Client: My target is the autoinducer 1 sensor kinase/phosphatase LuxN from Alcaligenaceae, possibly just one domain of it: MNEVRAMRVLLVDDNEMGSELLAEFLALSNLETRCAATGAEALELVNTFAPDAVLLDILLPDMDGYELAKRLRERANPPRIYALSGLARHERRDAINGIFTGWIEKPADPDALLAILHEAN

The starting design is a 78-residue minibinder: MITVTATVTKDEDGVYHLDLRAEDDDGNVLAEGILSQKGKRPIRFRFRRKNNPEAAKAMLAELLKVYYEVVEAEEEQQ

Modelled complex:
């Protein structure tokens, strides 16, 4: 049987309940997850957790989500980066010139999200 | 087949109470969950039963959808 190790996913969103629910869903789908409520916490966690993918909210309490994505992208071994956005706040300004692997509108269909995370493999 | 039922109520303090239940075609309860929320502030989330992982996963998928609907409804009522 050819099994891969559990994909590591970091969720960055200040909506703690939404993050906890999604993290539980991903855990039941055999993904390893961690949550960060701020960009600063996310930057600390990437050093110890080493995620394969990061799902980040553009609107974070301490920094611009685009700034966080840029910093993650500049790492020697960058994770895949997916933006999460509410419909009312979605913008097509593509200063996202290769920064994001994908863009996911909230509320994300959990099964569709899982499919997106697995398609790079 | 797993069927997920969600019951959503809002009490007089403005707290939403979400009760979810996943059942098979025979009516056996395979998973249950509860969530209490006011505005964006979570009060409680717990599985009361998740002895069937696939049913628990189906329940969580439905809970996520209902949760975001509650958040949107809260914004429109305030």
């Amino acid at each position: 049987m050819n099994e891969v190790r559990a994909m590591r996913v970091l969720l960055v969103d200040d909506n703690e309940m939404g993050s906890e629910l999604l993290a539980e869903f991903l855990a039941l789908s055999n993904l390893e997850t961690r949550c960060a409520a701020t960009g600063a916490e996310a930057l600390e966690l990437v050093n110890t957790f080493a995620p394969d993918a990061v799902l980040l909210d553009i609107l974070l309490p301490d920094m611009d989500g685009y700034e966080l994505a840029k910093r993650l992208r500049e790492r020697a071994n960058p994770p895949r980066i997916y933006a999460l956005s509410g419909l009312a706040r979605h913008e097509r300004r593509d200063a996202i010139n290769g920064i994001f692997t994908g863009w996911i509108e909230k509320p994300a269909d959990p099964d569709a999200l899982l499919a997106i995370l697995h398609e790079a493999n | 087949m797993i069927t997920v039922t969600a019951t959503v109520t809002k009490d007089e303090d403005g707290v939403y109470h979400l009760d979810l239940r996943a059942e098979d075609d025979d009516g056996n309860v395979l998973a249950e969950g509860i969530l209490s929320q006011k505005g964006k502030r979570p009060i409680r989330f717990r599985f009361r039963r998740k002895n069937n992982p696939e049913a628990a996963k189906a329940m969580l998928a439905e809970l996520l959808k209902v949760y975001y609907e509650v958040v949107e409804a809260e914004e429109e009522q305030q």

How does it sit?

Consultant: The structures, and every verdict on whether a replacement helps, hurts or changes nothing, are computed rather than measured. The binder's Leu35, Pro42, Phe45 and Phe47, on strands 3 and 4, lie along a target helix bearing Met17, Leu21 and Glu24. The binder's helix, from Lys57 to Tyr68, also covers target Leu21 and reaches Asn15, Phe25, Pro107 and Pro110. This design is our initial reference.

Client: What about F45P/Y67L? Binder Phe45 rests on target Met17 and Leu21. Binder Tyr67 touches those and Gly18, and hydrogen-bonds to target Asn15.

Consultant: That is a large predicted loss, with no reliable pose to inspect. Proline may disrupt the strand, or leucine may substitute poorly for the ring, but the effects cannot be separated.

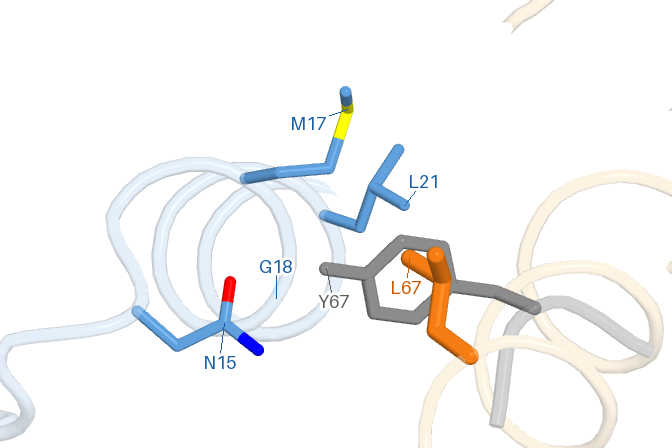
Y67L is shown by target Asn15, Met17, Gly18 and Leu21, with the old side chain gray, the new one orange and target residues blue. Each close-up shows one of several predicted models, with close polar atoms joined by dashes; some don't hold up in repeat predictions, and the text doesn't count them.

Client: And P53M? Pro53, in the binder's helix, only grazes target Leu28.

Consultant: It ranks lower. The binder's placement becomes uncertain, which so faint an original contact does not explain.

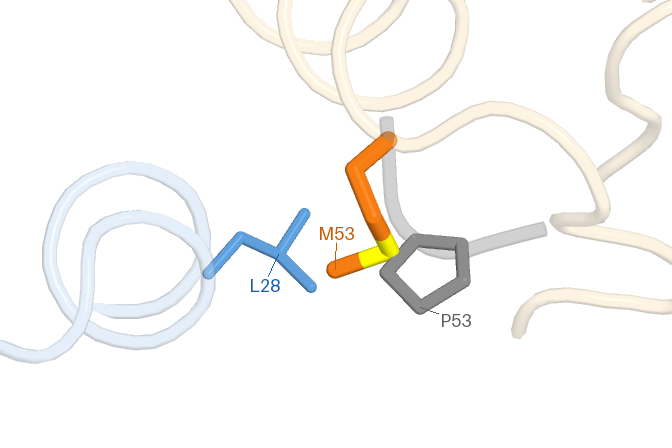
P53M is shown beside target Leu28.

Client: F45S/L63G replaces binder Phe45, over target Met17 and Leu21, and the helix residue Leu63, also against that leucine. What happens?

Consultant: This variant ranks higher and becomes the reference. Ser45 just brushes target Glu20, and Gly63 hardly reaches target Leu21. The pose shifts: binder Leu18, Gln37 and Lys40 gain contacts with target Leu21, Met17 and Asp14 respectively, while binder Pro42 leaves Met17. Removing bulk may let the binder settle better, though neither replacement can take the credit alone.

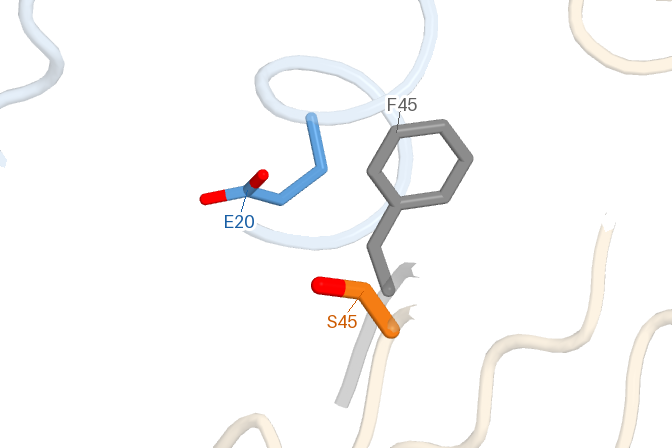
F45S is shown near target Glu20, with the old binder laid onto the new pose.

Client: Binder Gln37, on strand 3, now touches target Met17 and hydrogen-bonds to its backbone. How does Q37R fare?

Consultant: It is predicted to weaken binding. Arginine still touches Met17 but loses the hydrogen bond, and binder Lys40 comes off target Asp14. Glutamine's shorter, neutral amide probably fits this backbone better.

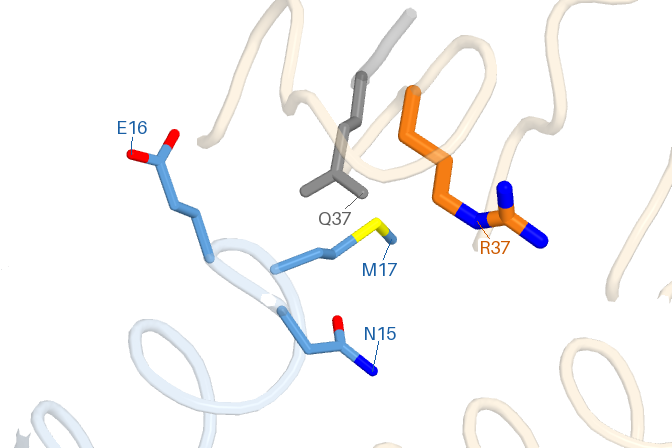
Q37R is shown with target Asn15, Glu16 and Met17.

Client: Consider K57H/E72L, both in the binder's helix. Lys57 lies against target Phe25 and Leu28 and hydrogen-bonds to Ser29. Glu72 hydrogen-bonds to target Asn15 and forms a salt bridge with Lys106, close to the like-charged Asp13.

Consultant: The pair ranks lower. His57 keeps target Phe25 and hydrogen-bonds to Asp111 but leaves Leu28 and Ser29, while Leu72 makes no lasting contact. Either set of lost interactions could be responsible.

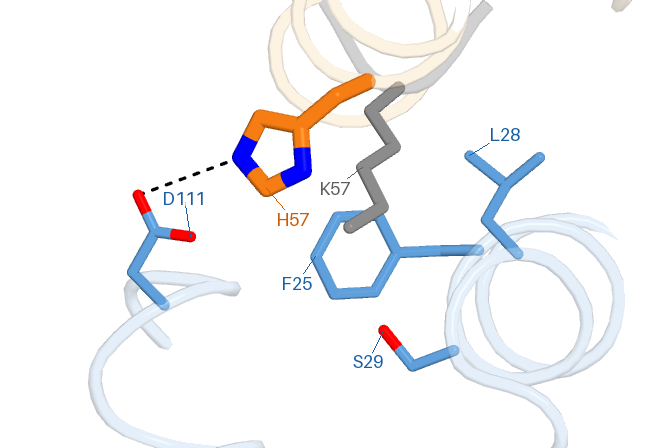
K57H is shown among target Phe25, Leu28, Ser29 and Asp111.

Client: What of F47I/A61G? Binder Phe47 covers target Leu21 and Glu24, while Ala61, in the binder's helix, skims target Pro110.

Consultant: The ranking is essentially unchanged, so the reference stays. Ile47 retains only target Glu24, Gly61 lightly meets target Phe25 and Pro110, and binder Lys57 leaves target Leu28. The lost packing appears dispensable in this combination.

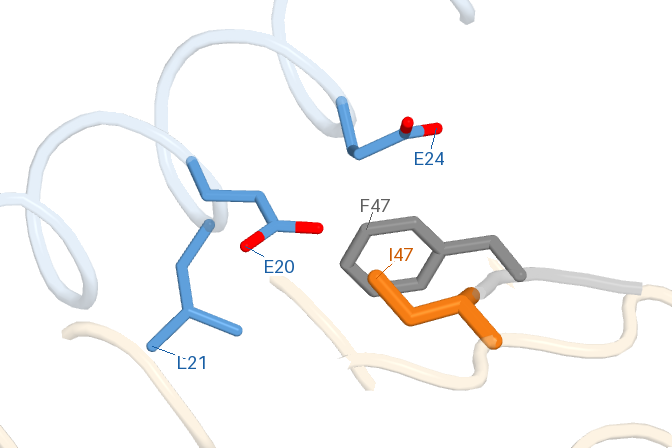
F47I is shown with target Glu20, Leu21 and Glu24.

Client: K57E reverses the binder's charge where lysine meets target Phe25, Leu28 and Ser29. What follows?

Consultant: A predicted loss follows. Glutamate keeps Phe25, gives up Leu28 and Ser29, and sits near target Asp111. Repulsion between the acids may add to the cost of the missing contacts.

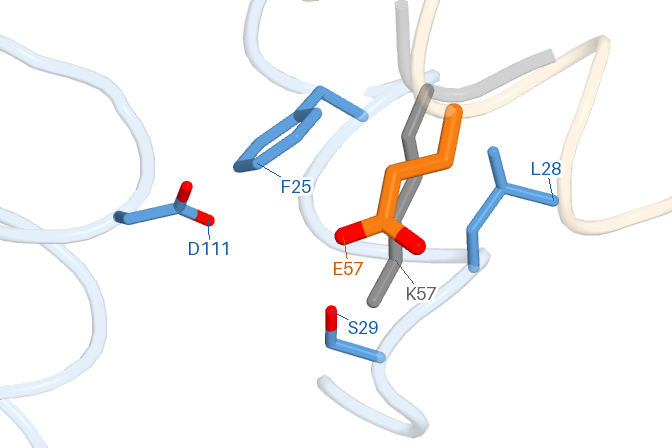
K57E is shown among target Phe25, Leu28, Ser29 and Asp111.

Client: And L18H? Binder Leu18, on strand 2, nestles against target Met17 and Leu21.

Consultant: That variant ranks far lower. Histidine finds no stable contact, and binder Gln37 and Lys40 lose their packing against target Met17 and Asp14. A polar ring probably suits this greasy patch poorly, unsettling neighbouring contacts too.

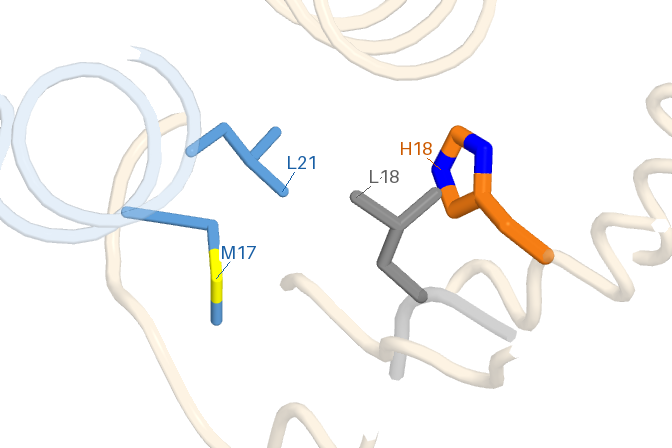
L18H is shown beside target Met17 and Leu21.

Client: Leu60, in the binder's helix, leans on target Glu24 and Phe25. What does L60R do?

Consultant: Binding is predicted to weaken. Arginine touches target Glu24 and Leu28 but leaves Phe25, and binder Leu18 and Phe47 lose target Leu21 and Glu24 respectively. A new salt bridge from binder Lys65 to target Asp109 apparently cannot make up for the disturbed packing.

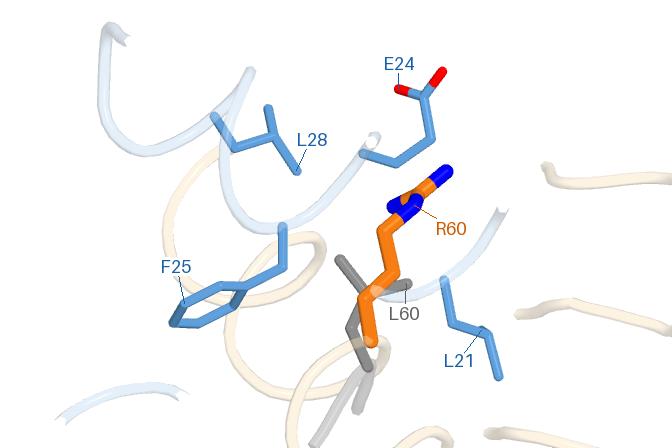
L60R is shown with target Leu21, Glu24, Phe25 and Leu28.

Client: Y67F removes the hydroxyl from binder Tyr67, which now lies over target Asn15, Met17, Gly18 and Leu21. How does it compare?

Consultant: It brings a predicted gain and is carried forward. Phenylalanine keeps those contacts except Leu21, while binder Glu72 loses its hydrogen bond to target Asn15. Tyrosine's own bond to Asn15 is already absent in the shifted pose, so removing the hydroxyl may avoid burying an unpaired polar group.

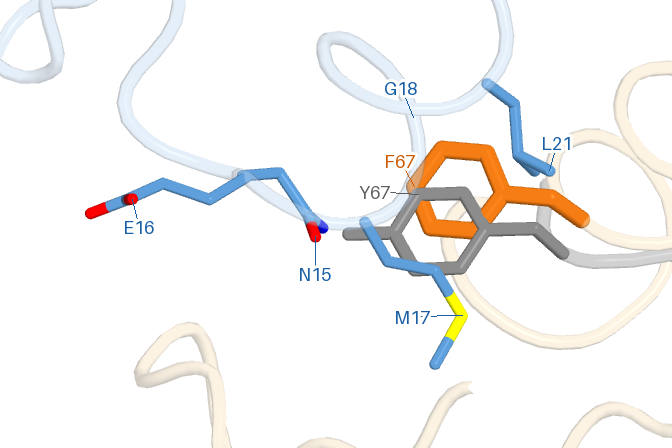
Y67F is shown with target Asn15, Glu16, Met17, Gly18 and Leu21.

Client: Binder Ser45 hydrogen-bonds to target Glu20 in this reference. What about S45K?

Consultant: It ranks about level and is not adopted. Lysine lies against Glu20 and forms a salt bridge, perhaps simply trading one polar interaction for another of similar worth.

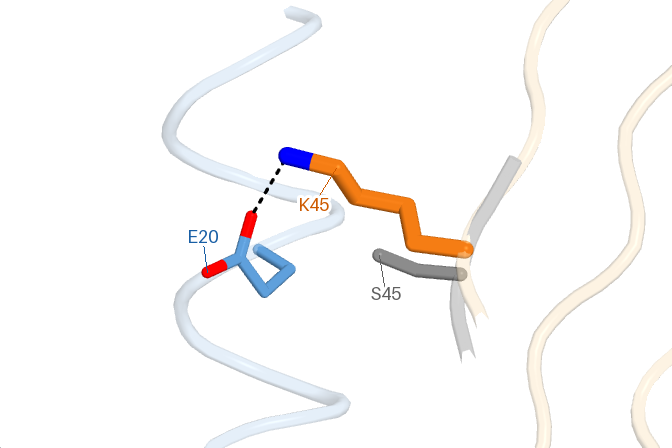
S45K is shown beside target Glu20.

Client: And E75V? Glu75, late in the binder's helix, hydrogen-bonds to target Asn15.

Consultant: Predicted binding holds steady, and the reference stays. Valine makes only glancing contact with Asn15, suggesting that this hydrogen bond contributes little.

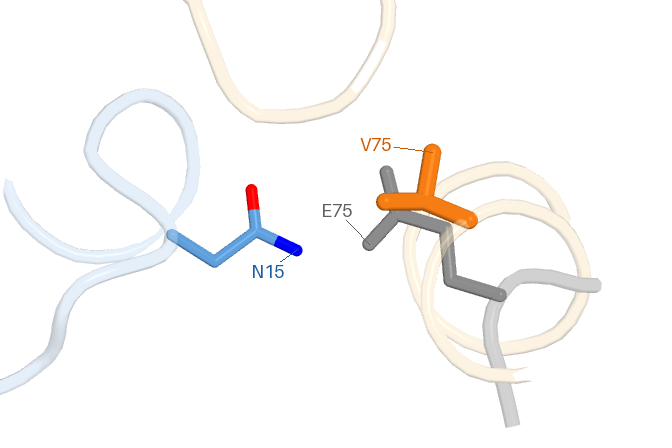
E75V is shown beside target Asn15.

Client: How about F67M/E72D? Binder Phe67 covers target Asn15, Met17 and Gly18. Binder Glu72 pairs with target Lys106, near the target's Asp13 and Asp57.

Consultant: Together they give a predicted loss. Met67 touches target Met17 and Leu21 but leaves Asn15 and Gly18, and Asp72 has no persistent partner. Losing the flat ring, the salt bridge or both could account for it.

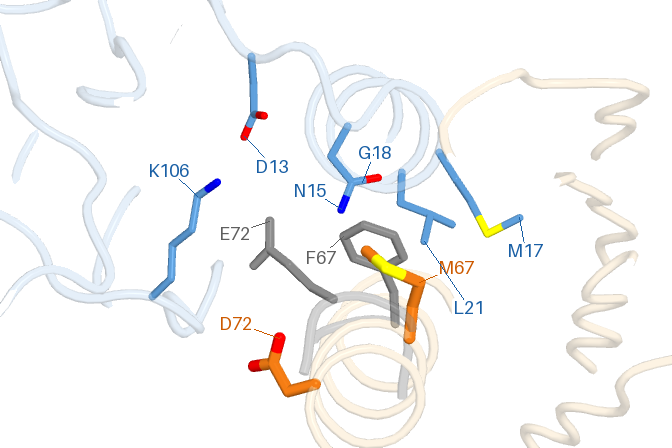
F67M/E72D is shown with target Asp13, Asn15, Met17, Gly18, Leu21 and Lys106.

Client: Binder Pro42, on strand 4, rests against target Glu16. What comes of P42A?

Consultant: It is predicted to strengthen binding and becomes the reference. The backbone of Ala42 hydrogen-bonds to Glu16, and binder Lys40 gains a backbone-to-backbone bond with that same residue. Proline lacks an amide hydrogen, so alanine plausibly helps by supplying a donor and relaxing the local geometry.

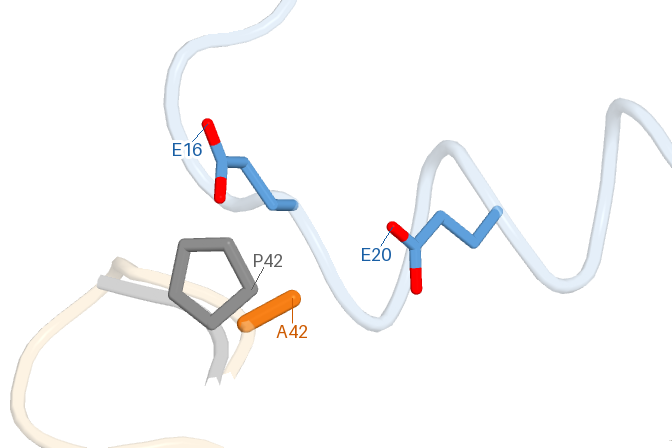
P42A is shown with target Glu16 and Glu20.

Client: What about Y16Q? Binder Tyr16, on strand 2, scarcely reaches target Met17.

Consultant: The variant ranks lower. Glutamine's contact is just as faint, while elsewhere binder Leu64 loses target Gly18 and other contacts appear. The direct contacts do not explain this; tyrosine may support the binder's own fold.

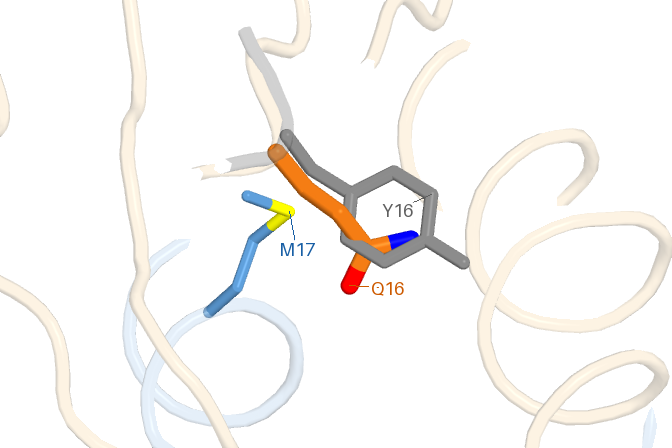
Y16Q is shown beside target Met17.

Client: And E72D alone? Binder Glu72 still bridges to target Lys106, near Asp13.

Consultant: There is no appreciable predicted change, so Glu72 stays. Aspartate keeps the bridge and hydrogen-bonds to target Asn15, which binder Glu75 releases. That points toward methionine as the trouble in F67M/E72D, although the reference differs between the comparisons.

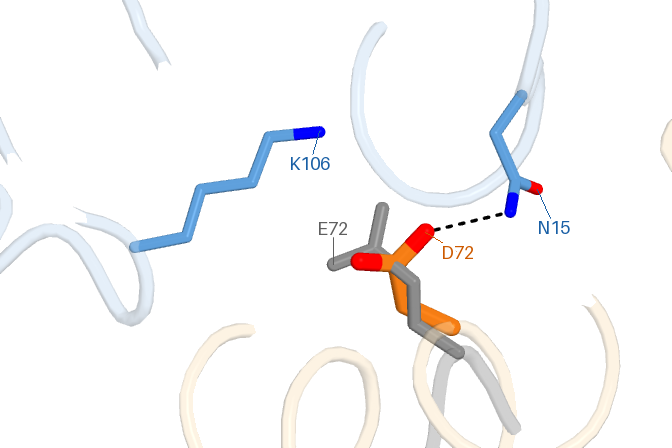
E72D is shown with target Asn15 and Lys106.

Client: Consider Q37R/K57R. Binder Gln37 now hydrogen-bonds to target Asn15 and the backbone of Glu16 and Met17, while binder Lys57 lies across target Phe25 and Leu28.

Consultant: The predicted loss is large. Arg37 touches target Met17 without those hydrogen bonds. Arg57 keeps target Phe25 and bridges to Asp111 but leaves Leu28. Since Q37R alone ranks lower against an earlier reference, it probably contributes here; the share of K57R is unresolved.

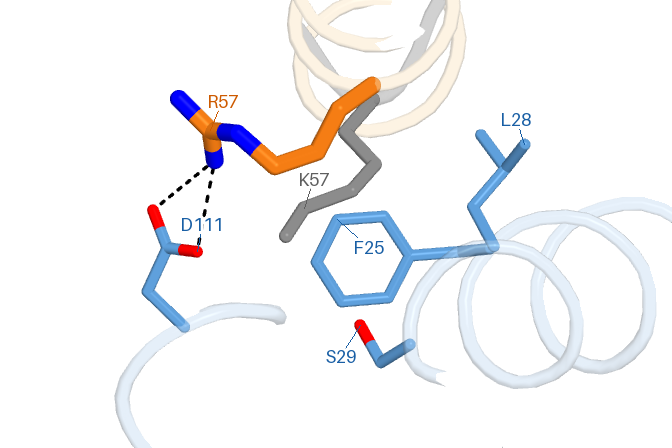
K57R is shown among target Phe25, Leu28, Ser29 and Asp111.

Client: How does F47L/Y68F do? Binder Phe47 meets target Leu21 and Glu24, and Tyr68, in the binder's helix, meets the target loop at Lys106 and Pro107.

Consultant: It ranks below the reference. Phe68 keeps the loop contacts, Leu47 loses target Leu21, and binder Leu64 leaves target Gly18. F47I/A61G loses the same Leu21 contact without penalty, so that alone is an incomplete explanation, and neither replacement is isolated.

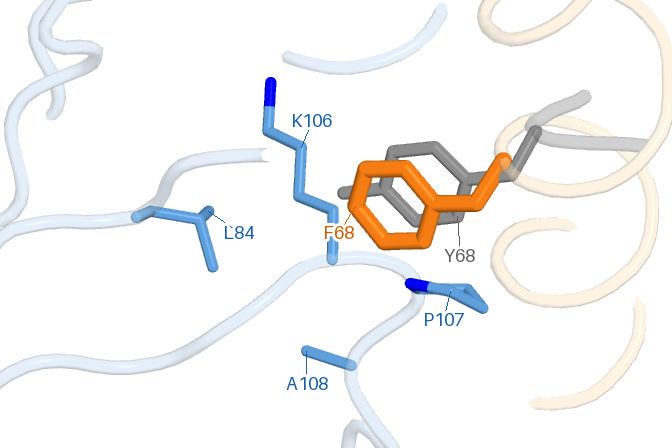
Y68F is shown with target Leu84, Lys106, Pro107 and Ala108.

Client: Which design comes out best overall?

Consultant: The one carrying P42A/F45S/L63G/Y67F, which ranks far above the start and has a confidently predicted interface: MITVTATVTKDEDGVYHLDLRAEDDDGNVLAEGILSQKGKRAIRSRFRRKNNPEAAKAMLAEGLKVFYEVVEAEEEQQ

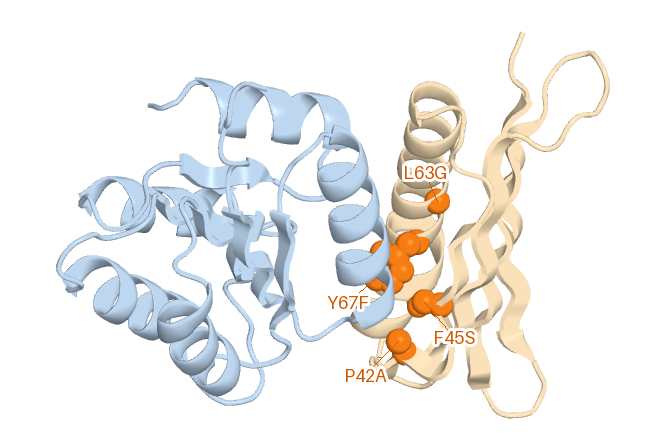
The final complex is shown with the target pale blue, the binder pale orange and the side chains that differ from the start as orange spheres.

Client: So what does this target want from a binder?

Consultant: The predictions favor hydrophobic cover for the target helix from Met17 to Phe25. Binder Leu18, Leu60 and Phe67 supply it, along with Phe47 and the unvaried Leu35 and Leu64. At position 67, an aromatic ring without a hydroxyl does best. Ser45 and Gly63 are favored as a pair over their bulky predecessors, though position 45 also accepts lysine.

Around target Asp14 to Met17, they favor closely fitted polar contacts: glutamine at binder position 37, and alanine at 42 with its backbone free to hydrogen-bond, alongside Lys40. They also favor keeping binder Lys57 across target Phe25 and Leu28, and retaining binder Tyr16 and Pro53 despite their faint contacts. Binder position 72 accepts either acid opposite target Lys106, and 75 tolerates valine.

The predictions argue against histidine at binder position 18, arginine at 37 or 60, and glutamate at 57. With less certainty, because they come in paired replacements, they also disfavor proline at 45 and non-aromatic side chains at 67.